# Tuning a nanobody against a VapC ribonuclease

A glutamine on one helix of the ribonuclease VapC, from an unclassified Bacteroidota, is modelled with hydrogen bonds to the backbones of three residues of our starting nanobody. Around it lie aromatic rings, small alanines and a couple of arginines. Every structure and outcome here is computed, and none has been tested in the lab.

The target sequence is: METRRIADVFLDTGHVVALADPRDRHHAIAREWSEQGSRSQGQVVTTRAVLVEIGNILSSVKSRSFAAQYITAVERAPAFEVVPLSEKLFRRGFELFEEREDKAWGLTDCISFVAMRDRKLRDALSADGDFQQAGFNALLRS

The starting nanobody is: QVQLQESGGGLVQAGGSLRLSCAASGNTYDLIYIGWYRQAPGKEREFVAAILWDWLKFYADSVKGRFTISRDNAKNTVYLQMNSLKPEDTAVYYCASGAGTYWGQGTQVTVSS

Co-folded model of the target and the binder:
Amino acid sequence: METRRIADVFLDTGHVVALADPRDRHHAIAREWSEQGSRSQGQVVTTRAVLVEIGNILSSVKSRSFAAQYITAVERAPAFEVVPLSEKLFRRGFELFEEREDKAWGLTDCISFVAMRDRKLRDALSADGDFQQAGFNALLRS
Amino acid sequence: QVQLQESGGGLVQAGGSLRLSCAASGNTYDLIYIGWYRQAPGKEREFVAAILWDWLKFYADSVKGRFTISRDNAKNTVYLQMNSLKPEDTAVYYCASGAGTYWGQGTQVTVSS
Repeated sequence: METRRIADVFLDTGHVVALADPRDRHHAIAREWSEQGSRSQGQVVTTRAVLVEIGNILSSVKSRSFAAQYITAVERAPAFEVVPLSEKLFRRGFELFEEREDKAWGLTDCISFVAMRDRKLRDALSADGDFQQAGFNALLRS
Repeated sequence: QVQLQESGGGLVQAGGSLRLSCAASGNTYDLIYIGWYRQAPGKEREFVAAILWDWLKFYADSVKGRFTISRDNAKNTVYLQMNSLKPEDTAVYYCASGAGTYWGQGTQVTVSS
């Protein structure tokens, strides 16, 4: 039986980078998705690898306080699920990374694609063309 | 140092409304995140809502649609508007900042049936 599902989505690093800087070309659409998500019943899924990447990219003196506090919010809000970076998940993502010699997909993205397929997610909060190449809908692209 | 002071708690009947305030002062970097938590007797403290800056909002599923978090940057105050209150909302409500480093002393909310 299908209940009305408010889109379960995957949270990618690029969404958070876009939120962090008002001058980012995807800032406005990222903000709109966050505001809609705060009112919806849907789950936002991400991985521990994505959270590590957020911390690494947003590590400057100007951005690290936001990154720390955003990660705190994600870990504490029940609408967010952080998939653990288990040995099995890592190994499967790494195998995808190795196998697709024809792609420039980063390892974090490969882990994300595996997690998304396991959860049957189609939509990602991302502007990254790699998600589209992998068959997902990158919501920040227009 | 960060200081947080909650106010606005009290006794209200089910279906009623209350507005909590968290007056904040201190290092602006530690005040990007302001969150509300609550703890009922005999239960663990649980997340209620949070705001980063004045627009990036997070809610617990149990309060979505009933509670609204907002921030007035001029007053450096975060509000929690609580509507359609239920007896299950009875708790001490705390505000917190600095990724959970700083906490207020709490304000009691009691919802009678």

Numbering runs sequentially along each chain, with no antibody scheme. That glutamine is the target's Gln69, gripped by the nanobody's CDR1 loop. CDR2 covers the target's Phe66 and Tyr70 and reaches toward Arg31, while CDR3 touches Thr72 and the framework meets Arg76 and Pro78. Each step alters the nanobody and is compared with the parent sequence, the best design up to that point. Only a predicted gain is carried forward.

Step 1. Glutamine in place of Leu52 and phenylalanine in place of Tyr59, both in CDR2, give a large predicted loss. Leu52 rests on the target's Phe66, Gln69 and Tyr70, and Tyr59 on its Ser38, but the variant has no reliable placement. A polar amide may be a poor partner for two aromatic rings, though the missing hydroxyl at 59 could also matter.

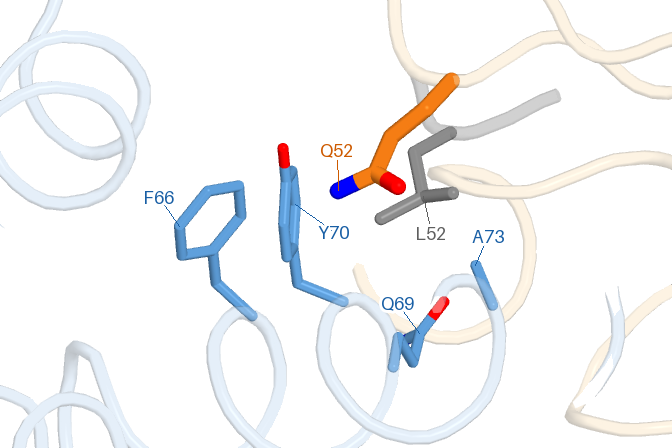
Glutamine in place of Leu52, with the old side chain gray, the new one orange and the target's Phe66, Gln69, Tyr70 and Ala73 blue. Throughout, dashed lines are the polar contacts of just the one model drawn; a bond that most other predictions lack is treated as absent in the text.

Step 2. With serine in place of Tyr33 and isoleucine in place of Phe58, the predicted effect is strongly negative. In the parent, CDR1's Tyr33 lies across the target's Gln69, Thr72 and Ala73, and CDR2's Phe58 covers its Tyr70, Ala73, Ala77 and Phe80. Shrinking both probably removes too much contact surface, and no dependable complex emerges.

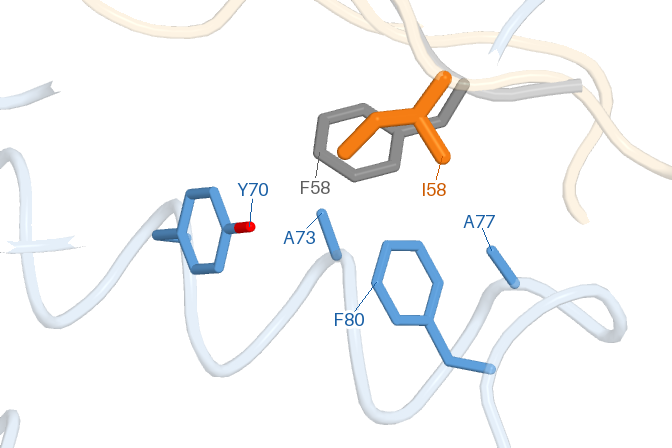
Isoleucine in place of Phe58, near the target's Tyr70, Ala73, Ala77 and Phe80.

Step 3. Glutamine in place of Asp30 and tyrosine in place of Ala99 bring a large predicted loss. CDR1's Asp30 only grazes the target's Gln69, while CDR3's Ala99 sits against its Thr72. A bulky ring might not fit there, but the variant's position is too uncertain to confirm a clash.

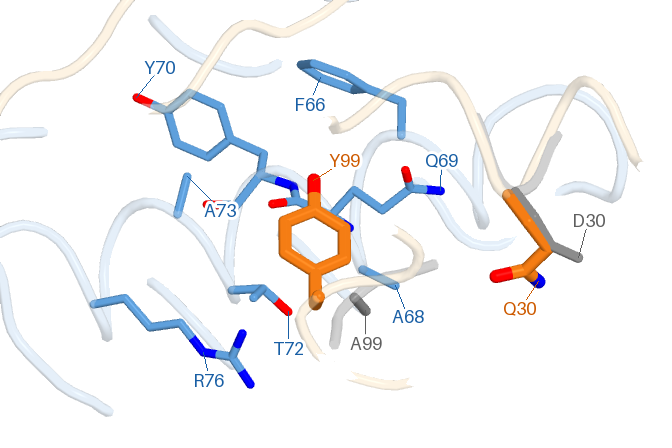
Tyrosine in place of Ala99 and glutamine in place of Asp30, overlaid on the parent's pose near the target's Gln69 and Thr72.

Step 4. For methionine in place of Ile32 and glutamine in place of Tyr33, the predicted effect is negative. Met32 keeps the target's Ser65 and leans on Gln69, but gives up Phe66 and the backbone hydrogen bond to Gln69. Gln33 hydrogen-bonds to Gln69 without covering Thr72 and Ala73 as the ring did. The nanobody's Phe47, Leu52 and Ala60 also shed contacts, suggesting that polar bonds here do not repay the lost packing.

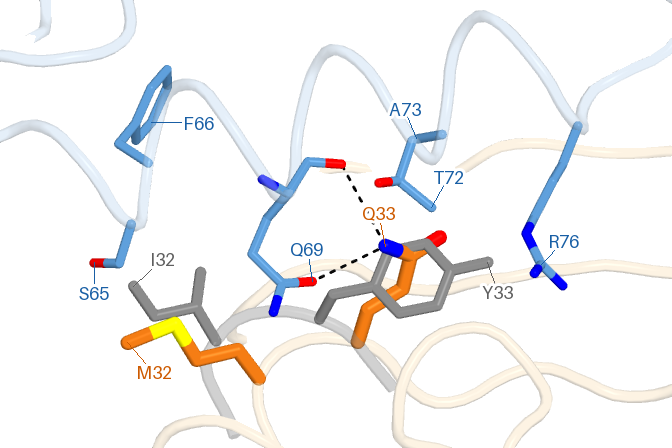
Glutamine in place of Tyr33 and methionine in place of Ile32, near the target's Ser65, Phe66, Gln69, Thr72 and Ala73.

Step 5. Proline in place of Thr28 yields a predicted gain. Neither residue has a lasting contact with the target, and the nanobody's Leu56 even slips off the target's Phe66, so contacts do not explain the result. Proline restricts the backbone and may steady CDR1. Pro28 joins the parent sequence.

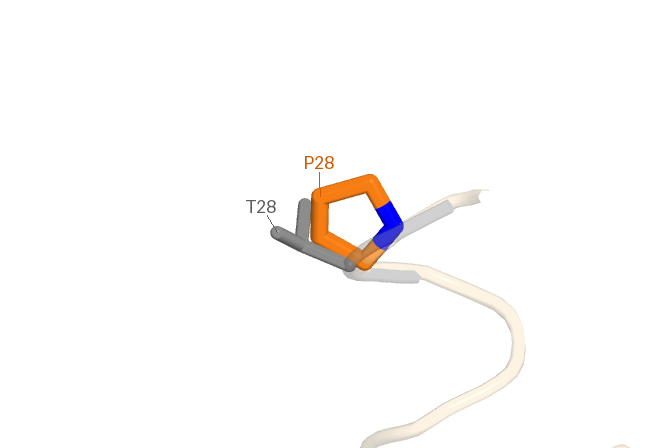
Proline in place of Thr28, with no target residue near enough to draw.

Step 6. With asparagine in place of Tyr29 and leucine in place of Gly100, the predicted effect is positive. Asn29 preserves the tyrosine's contact with the target's Ser65 and its backbone bond to Gln69. In CDR3, Leu100 settles against the target's Thr72 and Arg76, where glycine hardly reached Arg76. The nanobody's Ile32 adds packing on Gln69, while its Tyr37 loses a hydrogen bond to Arg76. The extra nonpolar surface is a plausible cause, though the changes are not separated. Both are kept.

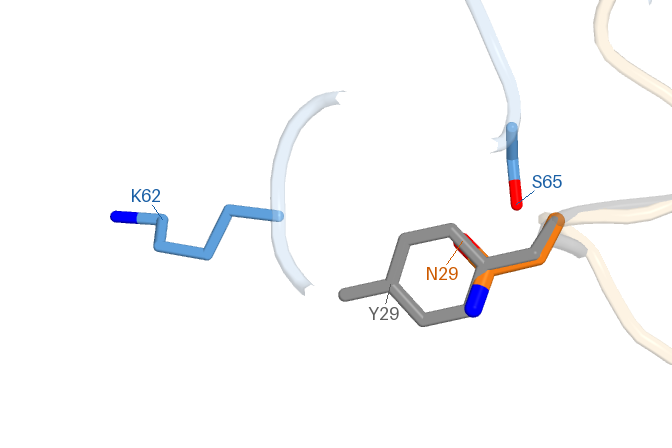
Asparagine in place of Tyr29, beside the target's Lys62 and Ser65.

Step 7. Threonine in place of Trp55, together with glycine in place of Leu100, produces a large predicted loss. The CDR2 tryptophan spans the target's Leu19, His27 and Arg31, whereas threonine reaches only Arg31. Glycine gives up the packing on the target's Thr72 and Arg76. The nanobody recovers the Tyr37 hydrogen bond and Leu56's contact with the target's Phe66, apparently too little to offset thinning two patches.

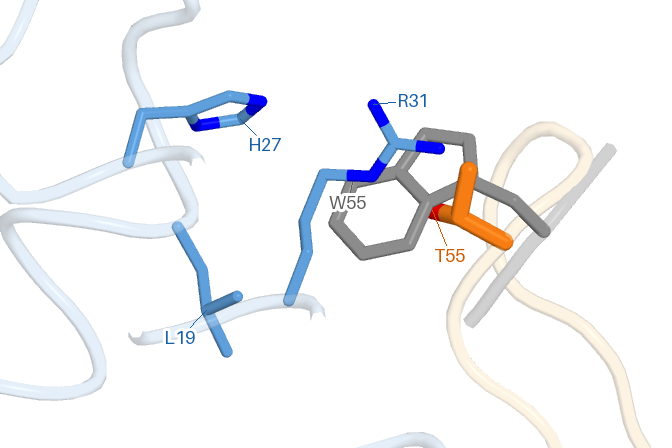
Threonine in place of Trp55, near the target's Leu19, His27 and Arg31.

Step 8. Glutamate in place of Trp53 and leucine in place of Phe58 give a predicted gain. Glu53 only brushes the target's Phe66, where tryptophan was in firm contact, and Leu58 holds its Ala73, Ala77 and Phe80 but releases Tyr70. Nearby, the nanobody's Asp54 forms a salt bridge with the target's Arg31, Trp55 trades His27 for Ser34, and Tyr33 firms up against Thr72. Leu56 leaves the target's Leu19, and Tyr59 leaves its Ser38. The smaller side chains may let CDR2 settle more favorably, and both enter the parent sequence.

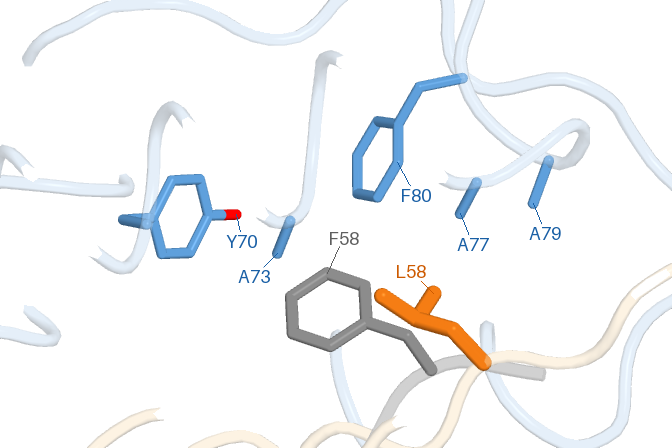
Leucine in place of Phe58, near the target's Tyr70, Ala73, Ala77 and Phe80.

Step 9. Aspartate in place of Tyr33 and valine in place of Leu52 lead to a large predicted loss. The variant finds no convincing position. Aspartate puts a charge where the ring covered the target's Gln69, Thr72 and Ala73, and valine may be too short to reach its Phe66 and Tyr70.

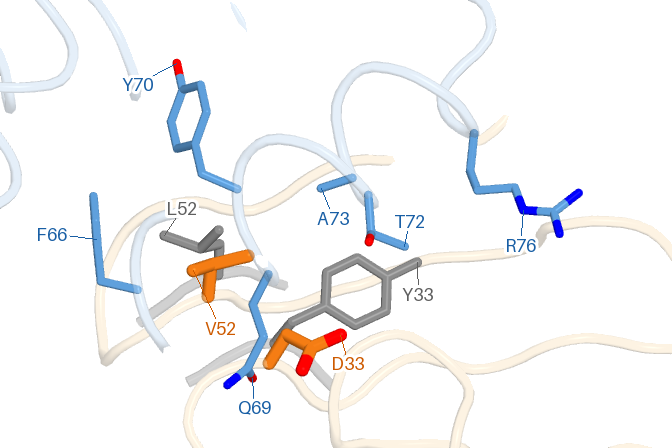
Aspartate in place of Tyr33 and valine in place of Leu52, near the target's Phe66, Gln69, Tyr70, Thr72 and Ala73.

Step 10. Leucine in place of Asn29 and alanine in place of Gly98 leave the prediction essentially unchanged. Leu29 makes the same backbone bond to the target's Gln69, and Ala98 in CDR3 skims Gln69 and Thr72 as glycine does. Tyrosine, asparagine and leucine all support that bond, so the side chain at 29 seems to matter little. The parent stays as it is.

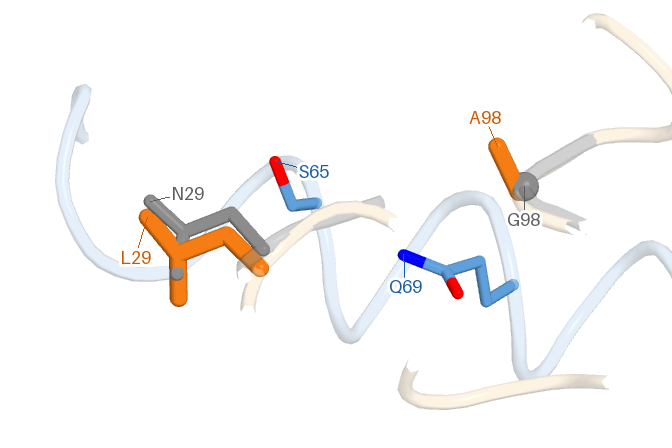
Leucine in place of Asn29 and alanine in place of Gly98, near the target's Ser65 and Gln69.

Step 11. The predicted effect of asparagine in place of Gly98 and alanine in place of Leu100 is strongly negative. Asn98 gains contact with the target's Gln69, but Ala100 loses Thr72 and scarcely reaches Arg76. As in step 7, the nanobody's Tyr37 regains its bond to Arg76 without rescuing the design. This pattern suggests that leucine's packing is worth more than that bond, although its partner changes could contribute.

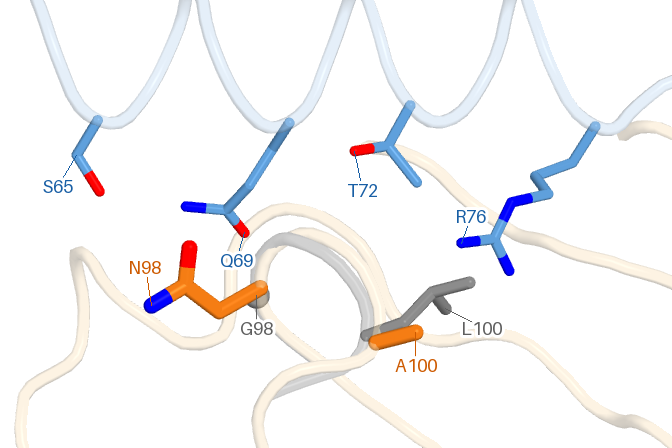
Alanine in place of Leu100 and asparagine in place of Gly98, near the target's Gln69, Thr72 and Arg76.

Step 12. Aspartate in place of Leu56 and serine in place of Gly98 cause a large predicted loss. Both original residues touch the target only lightly, Leu56 near its Ser34, Ser38, Tyr70 and Phe80, and Gly98 near its Gln69 and Thr72. The variant cannot be placed with confidence, perhaps because a charge is costly to tuck beside those rings.

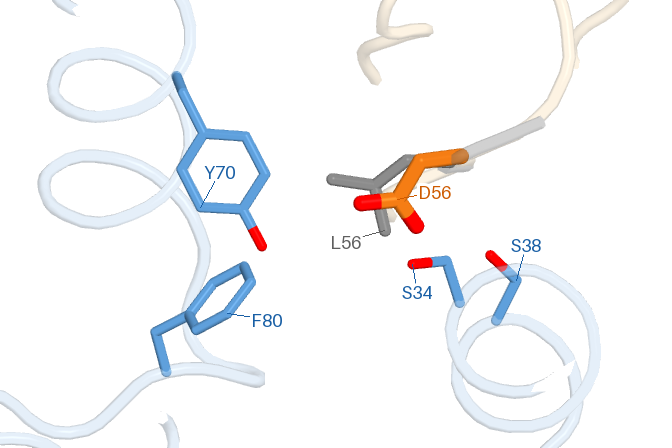
Aspartate in place of Leu56, overlaid on the parent's pose near the target's Ser34, Ser38, Tyr70 and Phe80.

Step 13. With lysine in place of Tyr33 and threonine in place of Leu52, the predicted loss is large. No trustworthy binding position remains. Flexible, charged lysine is probably a poor substitute for a flat ring on the target's Gln69, Thr72 and Ala73, and threonine is short and polar for the patch at its Phe66 and Tyr70.

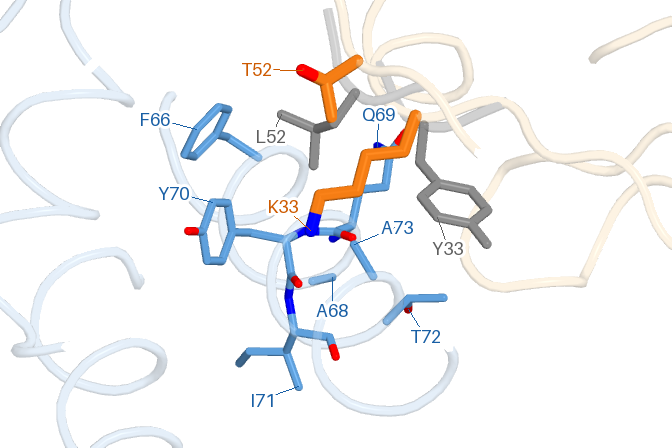
Lysine in place of Tyr33 and threonine in place of Leu52, overlaid on the parent's pose near the target's Phe66, Gln69, Tyr70, Thr72 and Ala73.

Step 14. Asparagine in place of Leu56 and serine in place of Ala99 have a strongly negative predicted effect. Each improves on a faint contact: Asn56 meets the target's Ser34, and Ser99 hydrogen-bonds to its Thr72. Elsewhere, however, the nanobody's Trp55 comes off the target's Phe66, Lys57 loses a backbone bond to Ser38, and Asp61 leaves Pro78. Leu56 may help hold CDR2 in shape despite touching little itself.

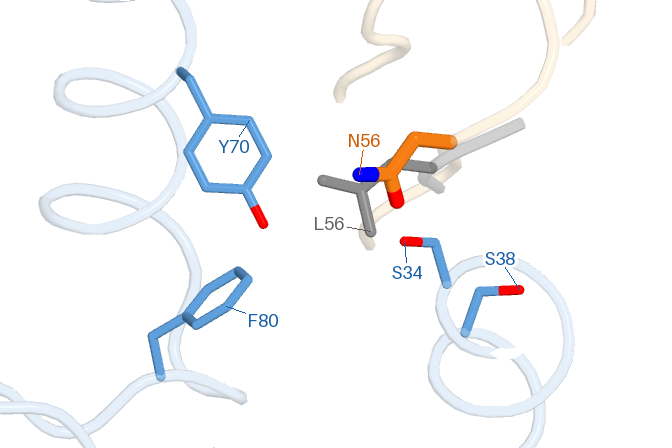
Asparagine in place of Leu56, near the target's Ser34, Ser38, Tyr70 and Phe80.

Step 15. Methionine in place of Leu52 and threonine in place of Ala99 come out about even in the prediction. Met52 keeps the target's Phe66 and Tyr70 and adds Gln69, while Thr99 rests on its Ala68. In exchange, the nanobody's Tyr33 loses the target's Thr72, and Phe47 loses Arg76. Methionine seems to supply the nonpolar reach that glutamine, valine and threonine lack at 52. Neither change is kept.

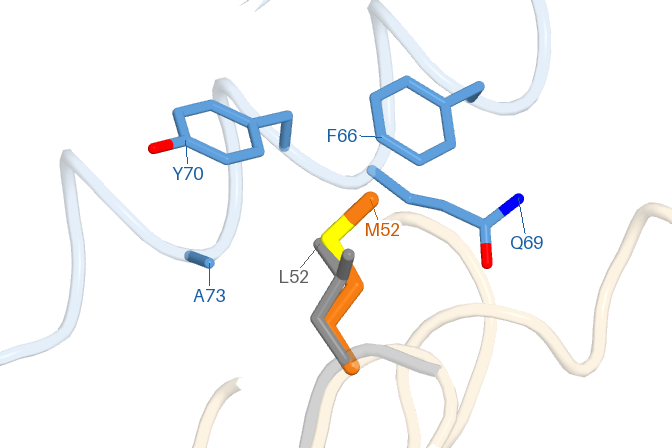
Methionine in place of Leu52, near the target's Phe66, Gln69, Tyr70 and Ala73.

Step 16. Lysine in place of Asp30 and phenylalanine in place of Leu56 give a large predicted loss. The parent's residues make only glancing contacts, with the target's Gln69 and the area around its Tyr70 and Phe80 respectively, yet the variant has no settled position. Phenylalanine may be too bulky, or reversing the charge may disturb CDR1. The contacts cannot decide.

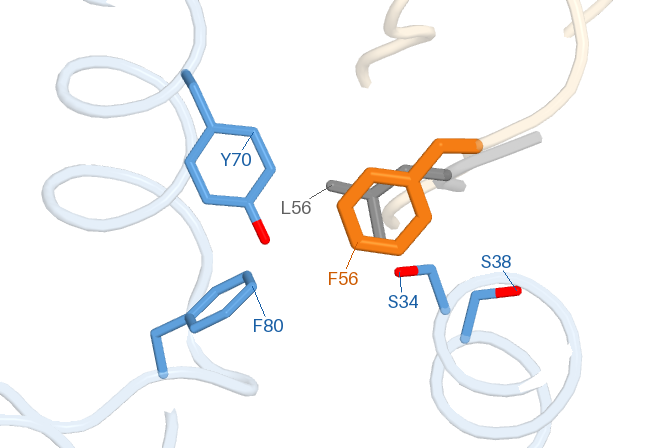
Phenylalanine in place of Leu56, near the target's Ser34, Ser38, Tyr70 and Phe80.

The best design is the one from step 8, carrying Pro28, Asn29, Glu53, Leu58 and Leu100. It represents a large predicted gain over the start, with a confidently modelled interface.

Its sequence is: QVQLQESGGGLVQAGGSLRLSCAASGNPNDLIYIGWYRQAPGKEREFVAAILEDWLKLYADSVKGRFTISRDNAKNTVYLQMNSLKPEDTAVYYCASGALTYWGQGTQVTVSS

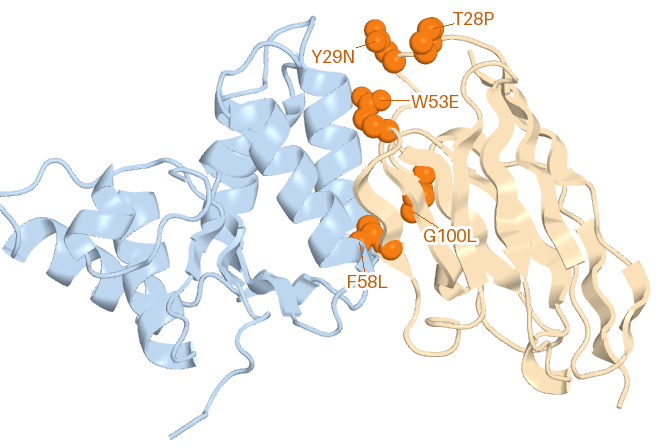
The whole final complex, with the target pale blue, the nanobody pale orange and the side chains that differ from the start as orange spheres.

For this target, the predictions favor backbone hydrogen bonds to Gln69 from nanobody positions 29, 32 and 33, surrounded by close nonpolar packing. They favor isoleucine at 32 against the target's Phe66, tyrosine at 33 over its Thr72 and Ala73, and leucine or methionine at 52 against its Phe66 and Tyr70. Leucine suits both position 58, facing the target's Ala73, Ala77 and Phe80, and position 100, facing its Thr72 and Arg76. The nanobody's broad Trp55 and acidic Asp54 engage the region around the target's Arg31, its framework Phe47 covers the target's Arg76 to Pro78, and proline at 28 helps without steady contact.

The predictions discourage small or charged replacements for the ring at 33, short or polar residues at 52, and trimming 55 or 100. They also favor retaining Asp30 and Leu56, however light their contacts look. Most of this advice rests on paired changes, so it is firmer about combinations than about any one residue.